# A helical minibinder against an archaeal dolichyl-phosphate beta-glucosyltransferase

The target is an archaeal dolichyl-phosphate beta-glucosyltransferase, or possibly one domain of it, an enzyme that transfers glucose to a lipid carrier. The site is a helical, largely hydrophobic surface, which a 69-residue minibinder meets with its first and third helices.

Target sequence: MTKNKFNEISVIIPVYKEEKRLKQSLPKIVKYLNDNFSRFEIIIALDPPKGNTEQIAKDIYKDIILIESNKNMGKGYSVKQGIVAAKYEIILFVDVDLSTPIEEIGRFMPYLNTHQVIIGSRNLKDSKITKRQPLLRSTLGNIFPLFVRFLIIKDIKDTQCGFKMFKKETIRPIFSKQKIDGFAFDAELLLIAKKKGYKIKEIPIEWTNSDESRLNVFKDSIRMGIEITKIFINNKRGYYNGN

Starting binder: MSFLPLMKRVLKLLRSLLESGKGSKRAYRYLRRFFKKYGGSDNPAIRSFFAMVFAVLAAVQSESDDDDE

Predicted complex (target, then binder):
Amino acid sequence: MTKNKFNEISVIIPVYKEEKRLKQSLPKIVKYLNDNFSRFEIIIALDPPKGNTEQIAKDIYKDIILIESNKNMGKGYSVKQGIVAAKYEIILFVDVDLSTPIEEIGRFMPYLNTHQVIIGSRNLKDSKITKRQPLLRSTLGNIFPLFVRFLIIKDIKDTQCGFKMFKKETIRPIFSKQKIDGFAFDAELLLIAKKKGYKIKEIPIEWTNSDESRLNVFKDSIRMGIEITKIFINNKRGYYNGN
Amino acid sequence: MSFLPLMKRVLKLLRSLLESGKGSKRAYRYLRRFFKKYGGSDNPAIRSFFAMVFAVLAAVQSESDDDDE
Repeated sequence: MTKNKFNEISVIIPVYKEEKRLKQSLPKIVKYLNDNFSRFEIIIALDPPKGNTEQIAKDIYKDIILIESNKNMGKGYSVKQGIVAAKYEIILFVDVDLSTPIEEIGRFMPYLNTHQVIIGSRNLKDSKITKRQPLLRSTLGNIFPLFVRFLIIKDIKDTQCGFKMFKKETIRPIFSKQKIDGFAFDAELLLIAKKKGYKIKEIPIEWTNSDESRLNVFKDSIRMGIEITKIFINNKRGYYNGN
Repeated sequence: MSFLPLMKRVLKLLRSLLESGKGSKRAYRYLRRFFKKYGGSDNPAIRSFFAMVFAVLAAVQSESDDDDE
């Protein structure tokens, strides 16, 4: 009987103009990983402009891995660039602002024996929201899940939480099929995972809004609608089926 | 009356349109009338919902015009 064979983790942090948040969050991530894992790596998936991100990260954790995109394509693009470079058997991508505390990893670990994908959720009964989003952004956050559930994947209450854990075996099958560069990429990944027969566990988590939003609700609604349509059409055409 | 039943009805029509692959002109006209009626609402949730509906409709038309089957 193996008591705990999940002691090595890759953590991917997508970063775009977030030096201040990274300076605040990375020490917490490093401390948690040092305390709880025998080996780990931290990969910063950096969208331009680079700014001082590399210096800040290396001052906090000298072995940081930086993967730069040549151009700003969106969060989905950045996550893909970082996650395909991950080497350990457990892979987490996490938002730089730690709106979900890094300690929530502990709630995910028991499911690694039975599920291949474990995701945080803000939309379950036991989820804890400690700081509300601005009204307009909260509105889009309430509306988008309805579109996803009716058009893309019915069984998941919150596809968009930036705290998702994957077993390494799922990375190539899922991310090789990713077409969405923007915010709807999360829904695409979970649709692909379901089509591959992977078990997905949705975990209620603590979530705190970190306000400095760059969202334009109208413009982003338009982009997300286009992206949802693209996912639907790709699925209808069989693109996500097979290898 | 709750807005939720209307949203569910609209989403069902939208799914039907997407699944047809041909674009039902009746469903498209009905959805466009909803957008015209509610797209300028003072309620930001209603505006956001119908902005996304309109984006889906526009994307469907673009895919039909660029049909590369």

One side of the site includes I143, F144, F147, F150 and L151, and the other runs from V217 to R237. Throughout, three-digit residue numbers belong to the target and lower ones to the binder. Each round alters the incumbent, the best design so far, and is judged against it. All structures and changes in binding come from computation, not from experiment.

## Position 52 and the helix 1 edge

Round 1 makes the swap M52Y in helix 3, where methionine lies against F144, F147, S221 and M224. The predicted affinity of the variant comes out far behind the incumbent's. No reliable bound arrangement emerges, so new contacts cannot be read. A rigid ring with a polar hydroxyl may be unable to fit where a flexible chain does.

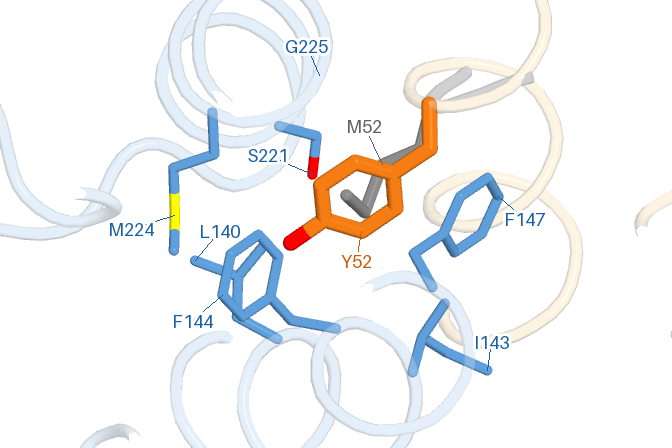
The M52Y swap near target F144, F147, S221 and M224, with the old side chain in gray, the new one in orange and target residues in blue. In every panel, a dashed line is a polar contact in that particular model; the discussion ignores those that don't recur across predictions.

Round 2 tests K12L in helix 1, at a lysine that only grazes F150. Modelled binding after the swap is about the same. Leucine does rest on the F150 ring, but this peripheral contact apparently adds little, and the lysine stays.

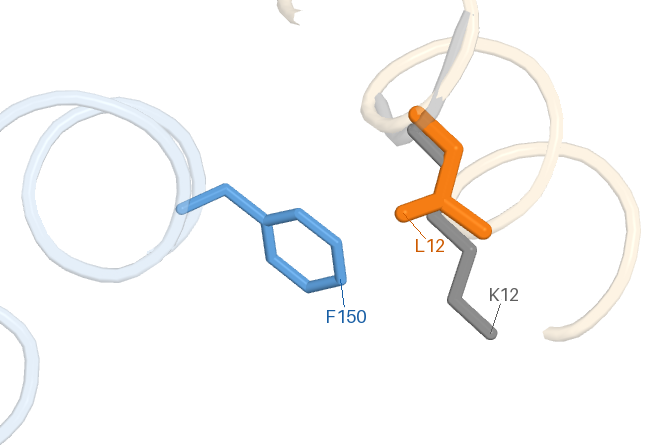
The K12L swap beside target F150.

Round 3 combines K12R/L18M. K12 skims F150, while L18 contacts L151 and F232 and makes a backbone hydrogen bond to K236. With both swaps, the computed association seems to hold, and neither is kept. Arginine leans on F150, and methionine preserves the leucine's contacts while also reaching T229. Both offer long nonpolar segments, which may explain the tolerance.

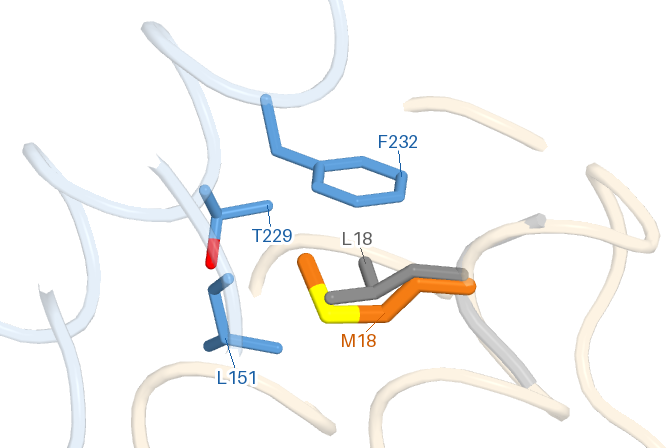
The L18M swap among target L151, T229 and F232.

## Along helix 3

Round 4 introduces F49I/E63I. F49 covers I143 and F147, and E63 lies on I233 and forms a salt bridge with R237. Against the incumbent, predicted binding is weaker. I49 keeps I143 but loses F147, while I63 keeps I233 but cannot pair with R237. The hydrogen bond from S48 to S221 also disappears. Any of these losses could matter, and this round cannot separate them.

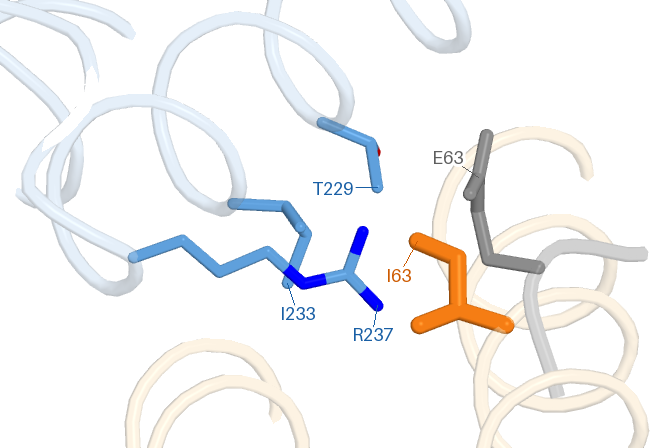
The E63I swap near target T229, I233 and R237.

In round 5, S48I replaces the serine that hydrogen-bonds to S221. Should this swap be made, recognition of the target is expected to improve. Isoleucine gives up the hydrogen bond but fits against T139, L140, I143 and V217, bridging the two sides of the site. Burying this mostly nonpolar patch is probably worth more than the serine's bond, which must compete with water. S48I enters the incumbent.

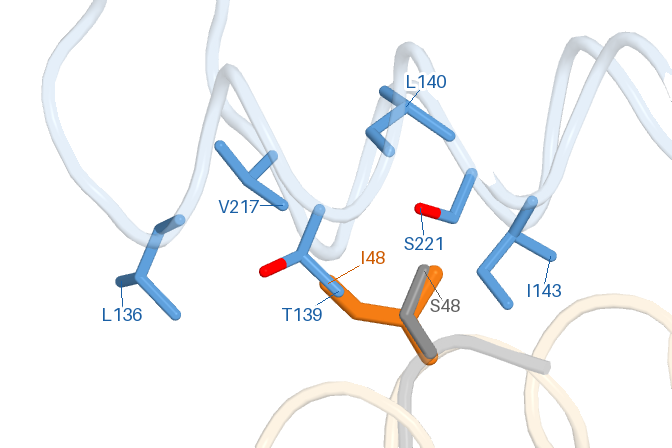
The S48I swap among target T139, L140, I143, V217 and S221.

Round 6 pairs S20A/A55G. S20, in helix 1, brushes K236, and A55 sits against I222 and G225. The computed affinity of this variant comes out ahead. A20 remains marginal, G55 only skims I222, G225 and I226, and binder F54 now meets I222. Glycine usually destabilizes a helix, but removing the methyl group here may let helix 3 settle more favorably against the target. Neither swap is tested alone, so they share the credit and both are carried forward.

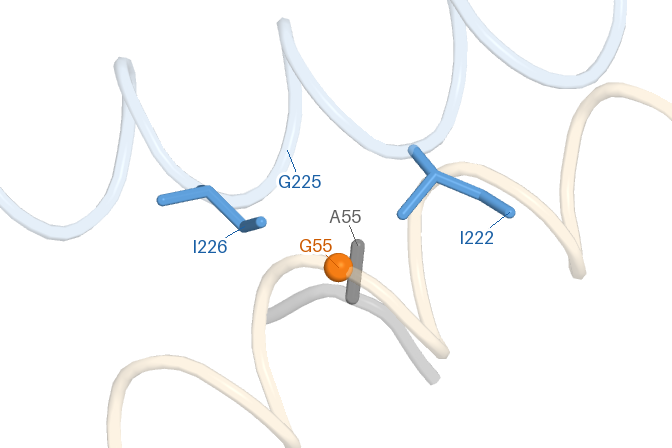
The A55G swap facing target I222, G225 and I226.

Round 7 makes the swap V56A, at a valine resting on G225. Predicted binding afterwards is essentially the same. Alanine makes only glancing contact with G225, I226 and T229, while M52 picks up L140 and I143. The valine may contribute little, or the shift at M52 may compensate. V56 is retained.

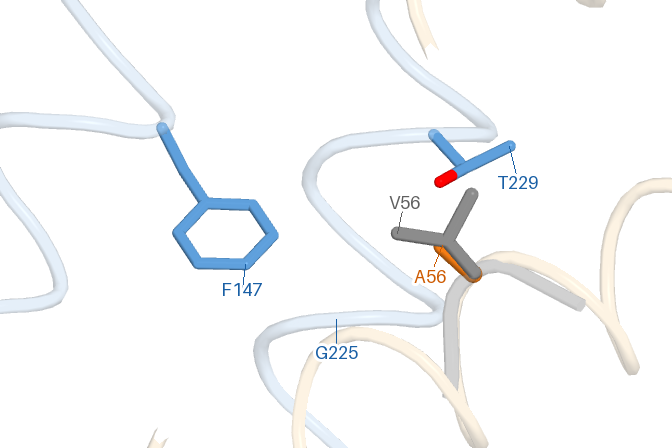
The V56A swap near target F147, G225 and T229.

Round 8 tests A45V/I48F. A45 lies just within reach of T139 and I143, whereas I48 engages T139, L140, I143, V217 and F218. With these swaps, the modelled association seems to deteriorate. V45 presses more firmly on T139 and I143, but F48 retains only L140 and V217. A flat ring may suit this hollow less well than a compact branched chain, although crowding by the valine could also contribute.

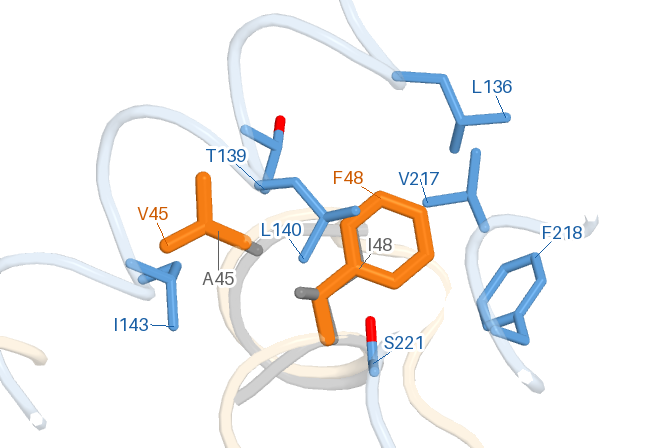
The A45V/I48F swaps among target T139, L140, I143, V217 and F218.

## Around target F147 and G225

In round 9, F49M replaces the ring that spans I143 and F147. The variant and the incumbent are about equivalent in predicted binding. Methionine keeps F147 and releases I143. Binder M7 gains both of these residues, while V53 loses F147. A flexible hydrophobic chain, helped by a neighbor, can apparently stand in for the ring, but F49 stays.

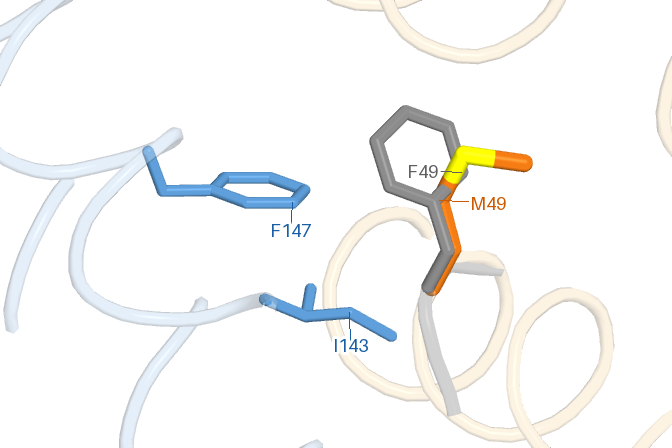
The F49M swap beside target I143 and F147.

Round 10 combines F49L/G55A, altering the ring on I143 and F147 and the glycine that skims I222, G225 and I226. With this pair, recognition is expected to deteriorate sharply. L49 touches F147 alone, and A55 again sits on I222 and G225. V53 loses F147, and F54 loses the I222 contact that appeared in round 6. This fits the idea that a methyl group at 55 hinders the seating of helix 3, though the leucine may account for much of the drop.

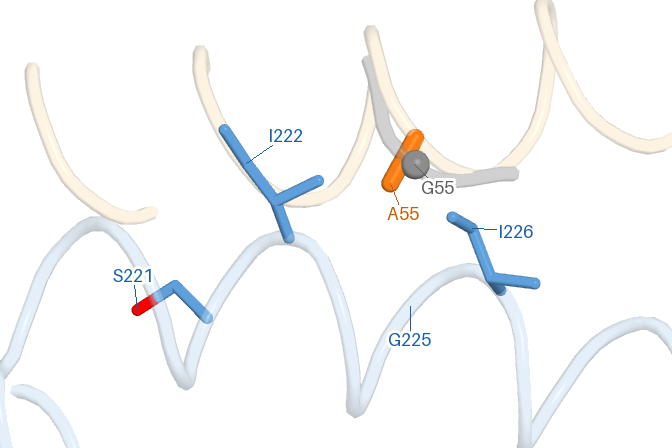
The G55A swap facing target S221, I222, G225 and I226.

Round 11 tests F49M/V56I, changing the phenylalanine on I143 and F147 together with the valine on G225. The predicted affinity comes out roughly even with the incumbent's, so neither swap is adopted. M49 behaves as in round 9, and I56 reaches F147 as well as G225. Since F49M alone is neutral, the extra contact seems to bring nothing. Position 56 thus appears to tolerate small and medium aliphatic side chains alike.

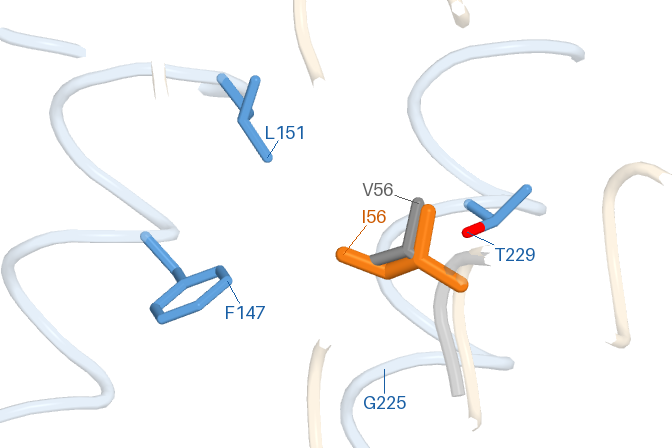
The V56I swap near target F147, L151, G225 and T229.

## The rim and center of the site

Round 12 makes the swap E63V, at the glutamate that touches I233 and pairs with R237. Computed binding after the swap is much the same, and E63 stays. Valine keeps I233 without the salt bridge. An ion pair at the rim is probably screened by water and worth little. By inference, F49I becomes the likelier cause of the decline in round 4.

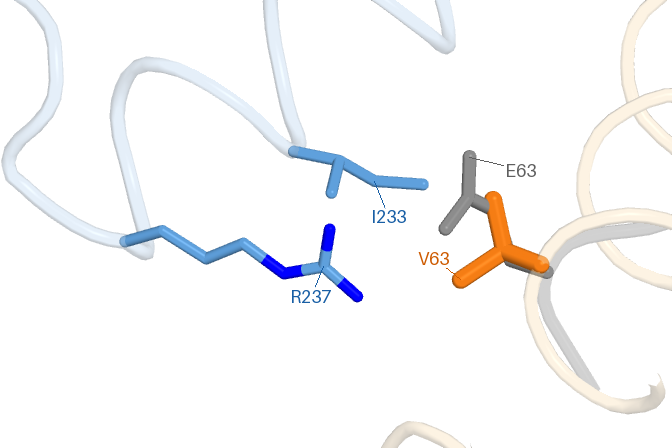
The E63V swap beside target I233 and R237.

In round 13, M52E replaces the methionine lying against F144, F147 and S221. The modelled association seems to deteriorate severely. Glutamate touches the same residues, so the contacts alone do not explain the result. The likely cost is stripping water from a carboxylate and placing it among aromatic rings with no opposite charge. Together with M52Y, this suggests that position 52 needs a side chain that is both flexible and nonpolar.

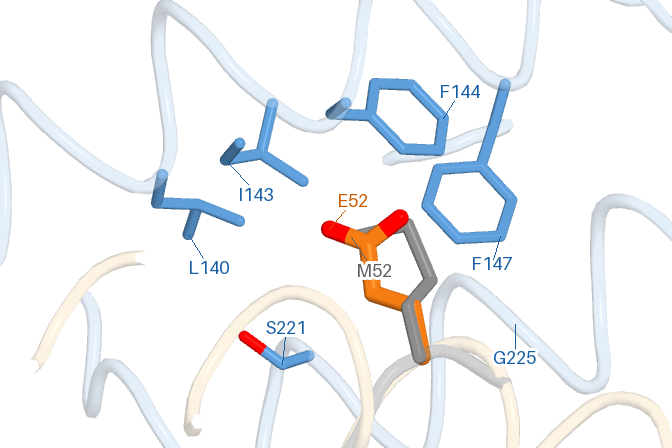
The M52E swap among target F144, F147 and S221.

Round 14 introduces L14H/V53L, changing residues from helices 1 and 3 that both bear on F147. Relative to the incumbent, predicted binding is much weaker. H14 makes no lasting contact with the target, L53 only grazes F147, and L18 comes away from L151. A polar ring and a bulkier neighbor may disturb both the cover over F147 and the fit between the binder's helices. Their separate effects are unknown.

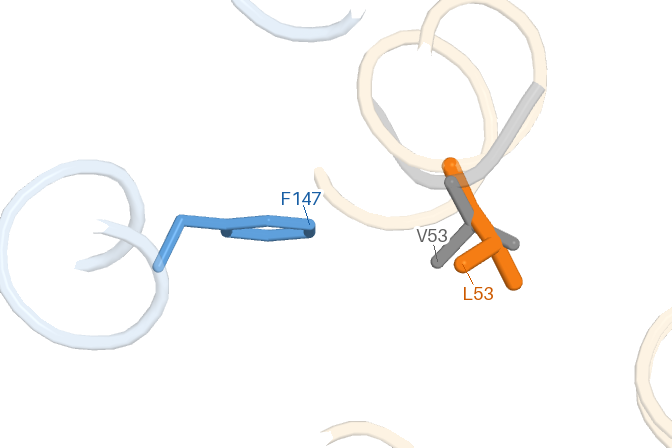
The V53L swap beside target F147.

Round 15 tests E19S in helix 1, where glutamate lies on F232 and its backbone hydrogen-bonds to K236. Should the swap be made, recognition is expected to continue largely unaltered. Serine loses F232 but preserves the hydrogen bond, which needs no particular side chain. The F232 contact therefore seems dispensable, though with no gain the incumbent keeps E19.

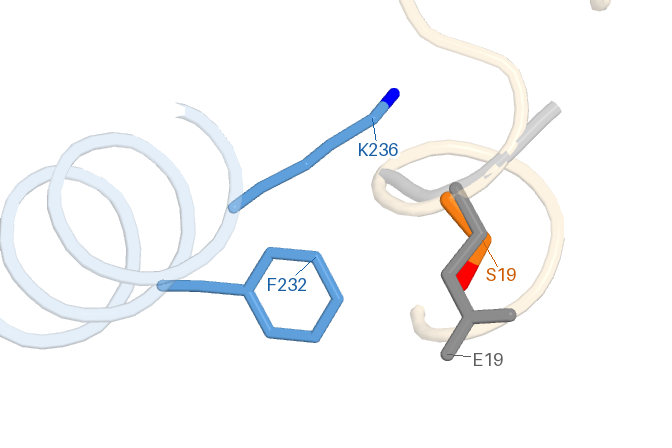
The E19S swap near target F232 and K236.

Round 16 pairs A45G/F49I. A45 lightly touches T139 and I143, and F49 covers I143 and F147. The predicted affinity of the variant comes out behind. G45 remains marginal, while I49 keeps I143 but loses F147, as in round 4, and V53 also leaves F147. The repetition suggests that isoleucine covers this ring poorly, although glycine could also loosen the helix.

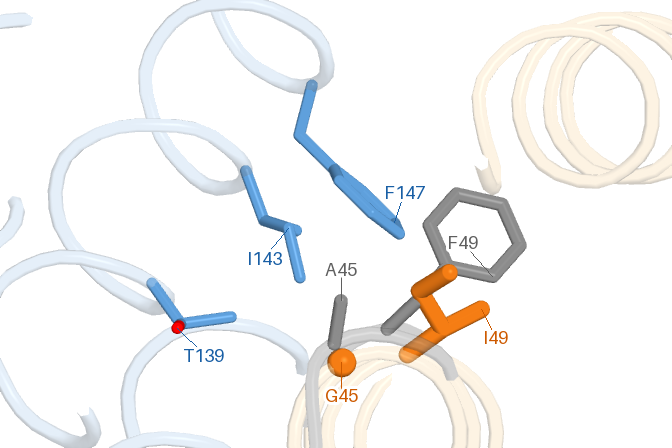
The A45G/F49I swaps near target T139, I143 and F147.

## The interface as a whole

The best design is the incumbent from round 6, carrying S20A/S48I/A55G. Its predicted binding is far stronger than that of the starting binder, and its interface is modelled with confidence.

Final binder: MSFLPLMKRVLKLLRSLLEAGKGSKRAYRYLRRFFKKYGGSDNPAIRIFFAMVFGVLAAVQSESDDDDE

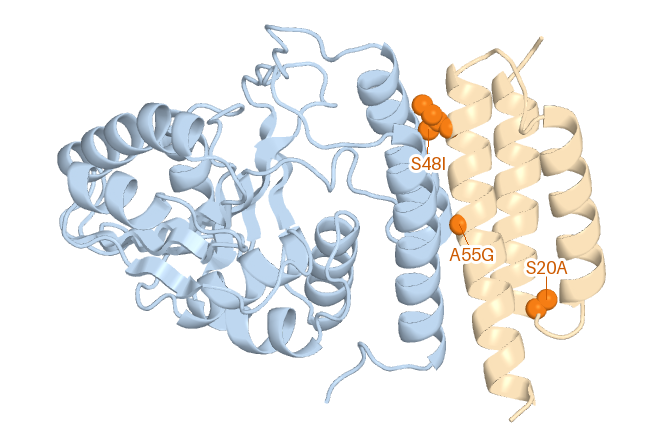
The final complex, with the target in pale blue, the binder in pale orange and side chains that differ from the start as orange spheres.

The predictions favor a binder that covers the hydrophobic center with closely fitting side chains. Position 48 is best served by isoleucine, which spans T139, L140, I143, V217 and F218. Position 52 favors methionine against F144 and F147, and position 49 accepts phenylalanine or methionine. L11, L14 and V53 complete the cover over F147. Opposite I222 and G225, the favored design has glycine at 55, although the evidence comes only from paired swaps.

The periphery is more permissive. Positions 12, 18, 19, 56 and 63 accept the alternatives tried, and neither added hydrophobic contact at 12 nor the salt bridge at 63 appreciably changes predicted binding.

The clearest things to avoid are tyrosine and glutamate at 52. With less certainty about the individual swaps, the predictions also disfavor isoleucine or leucine at 49, phenylalanine at 48 with valine at 45, and histidine at 14 with leucine at 53. Above all, they favor nonpolar side chains shaped to the surface around I143 and F147.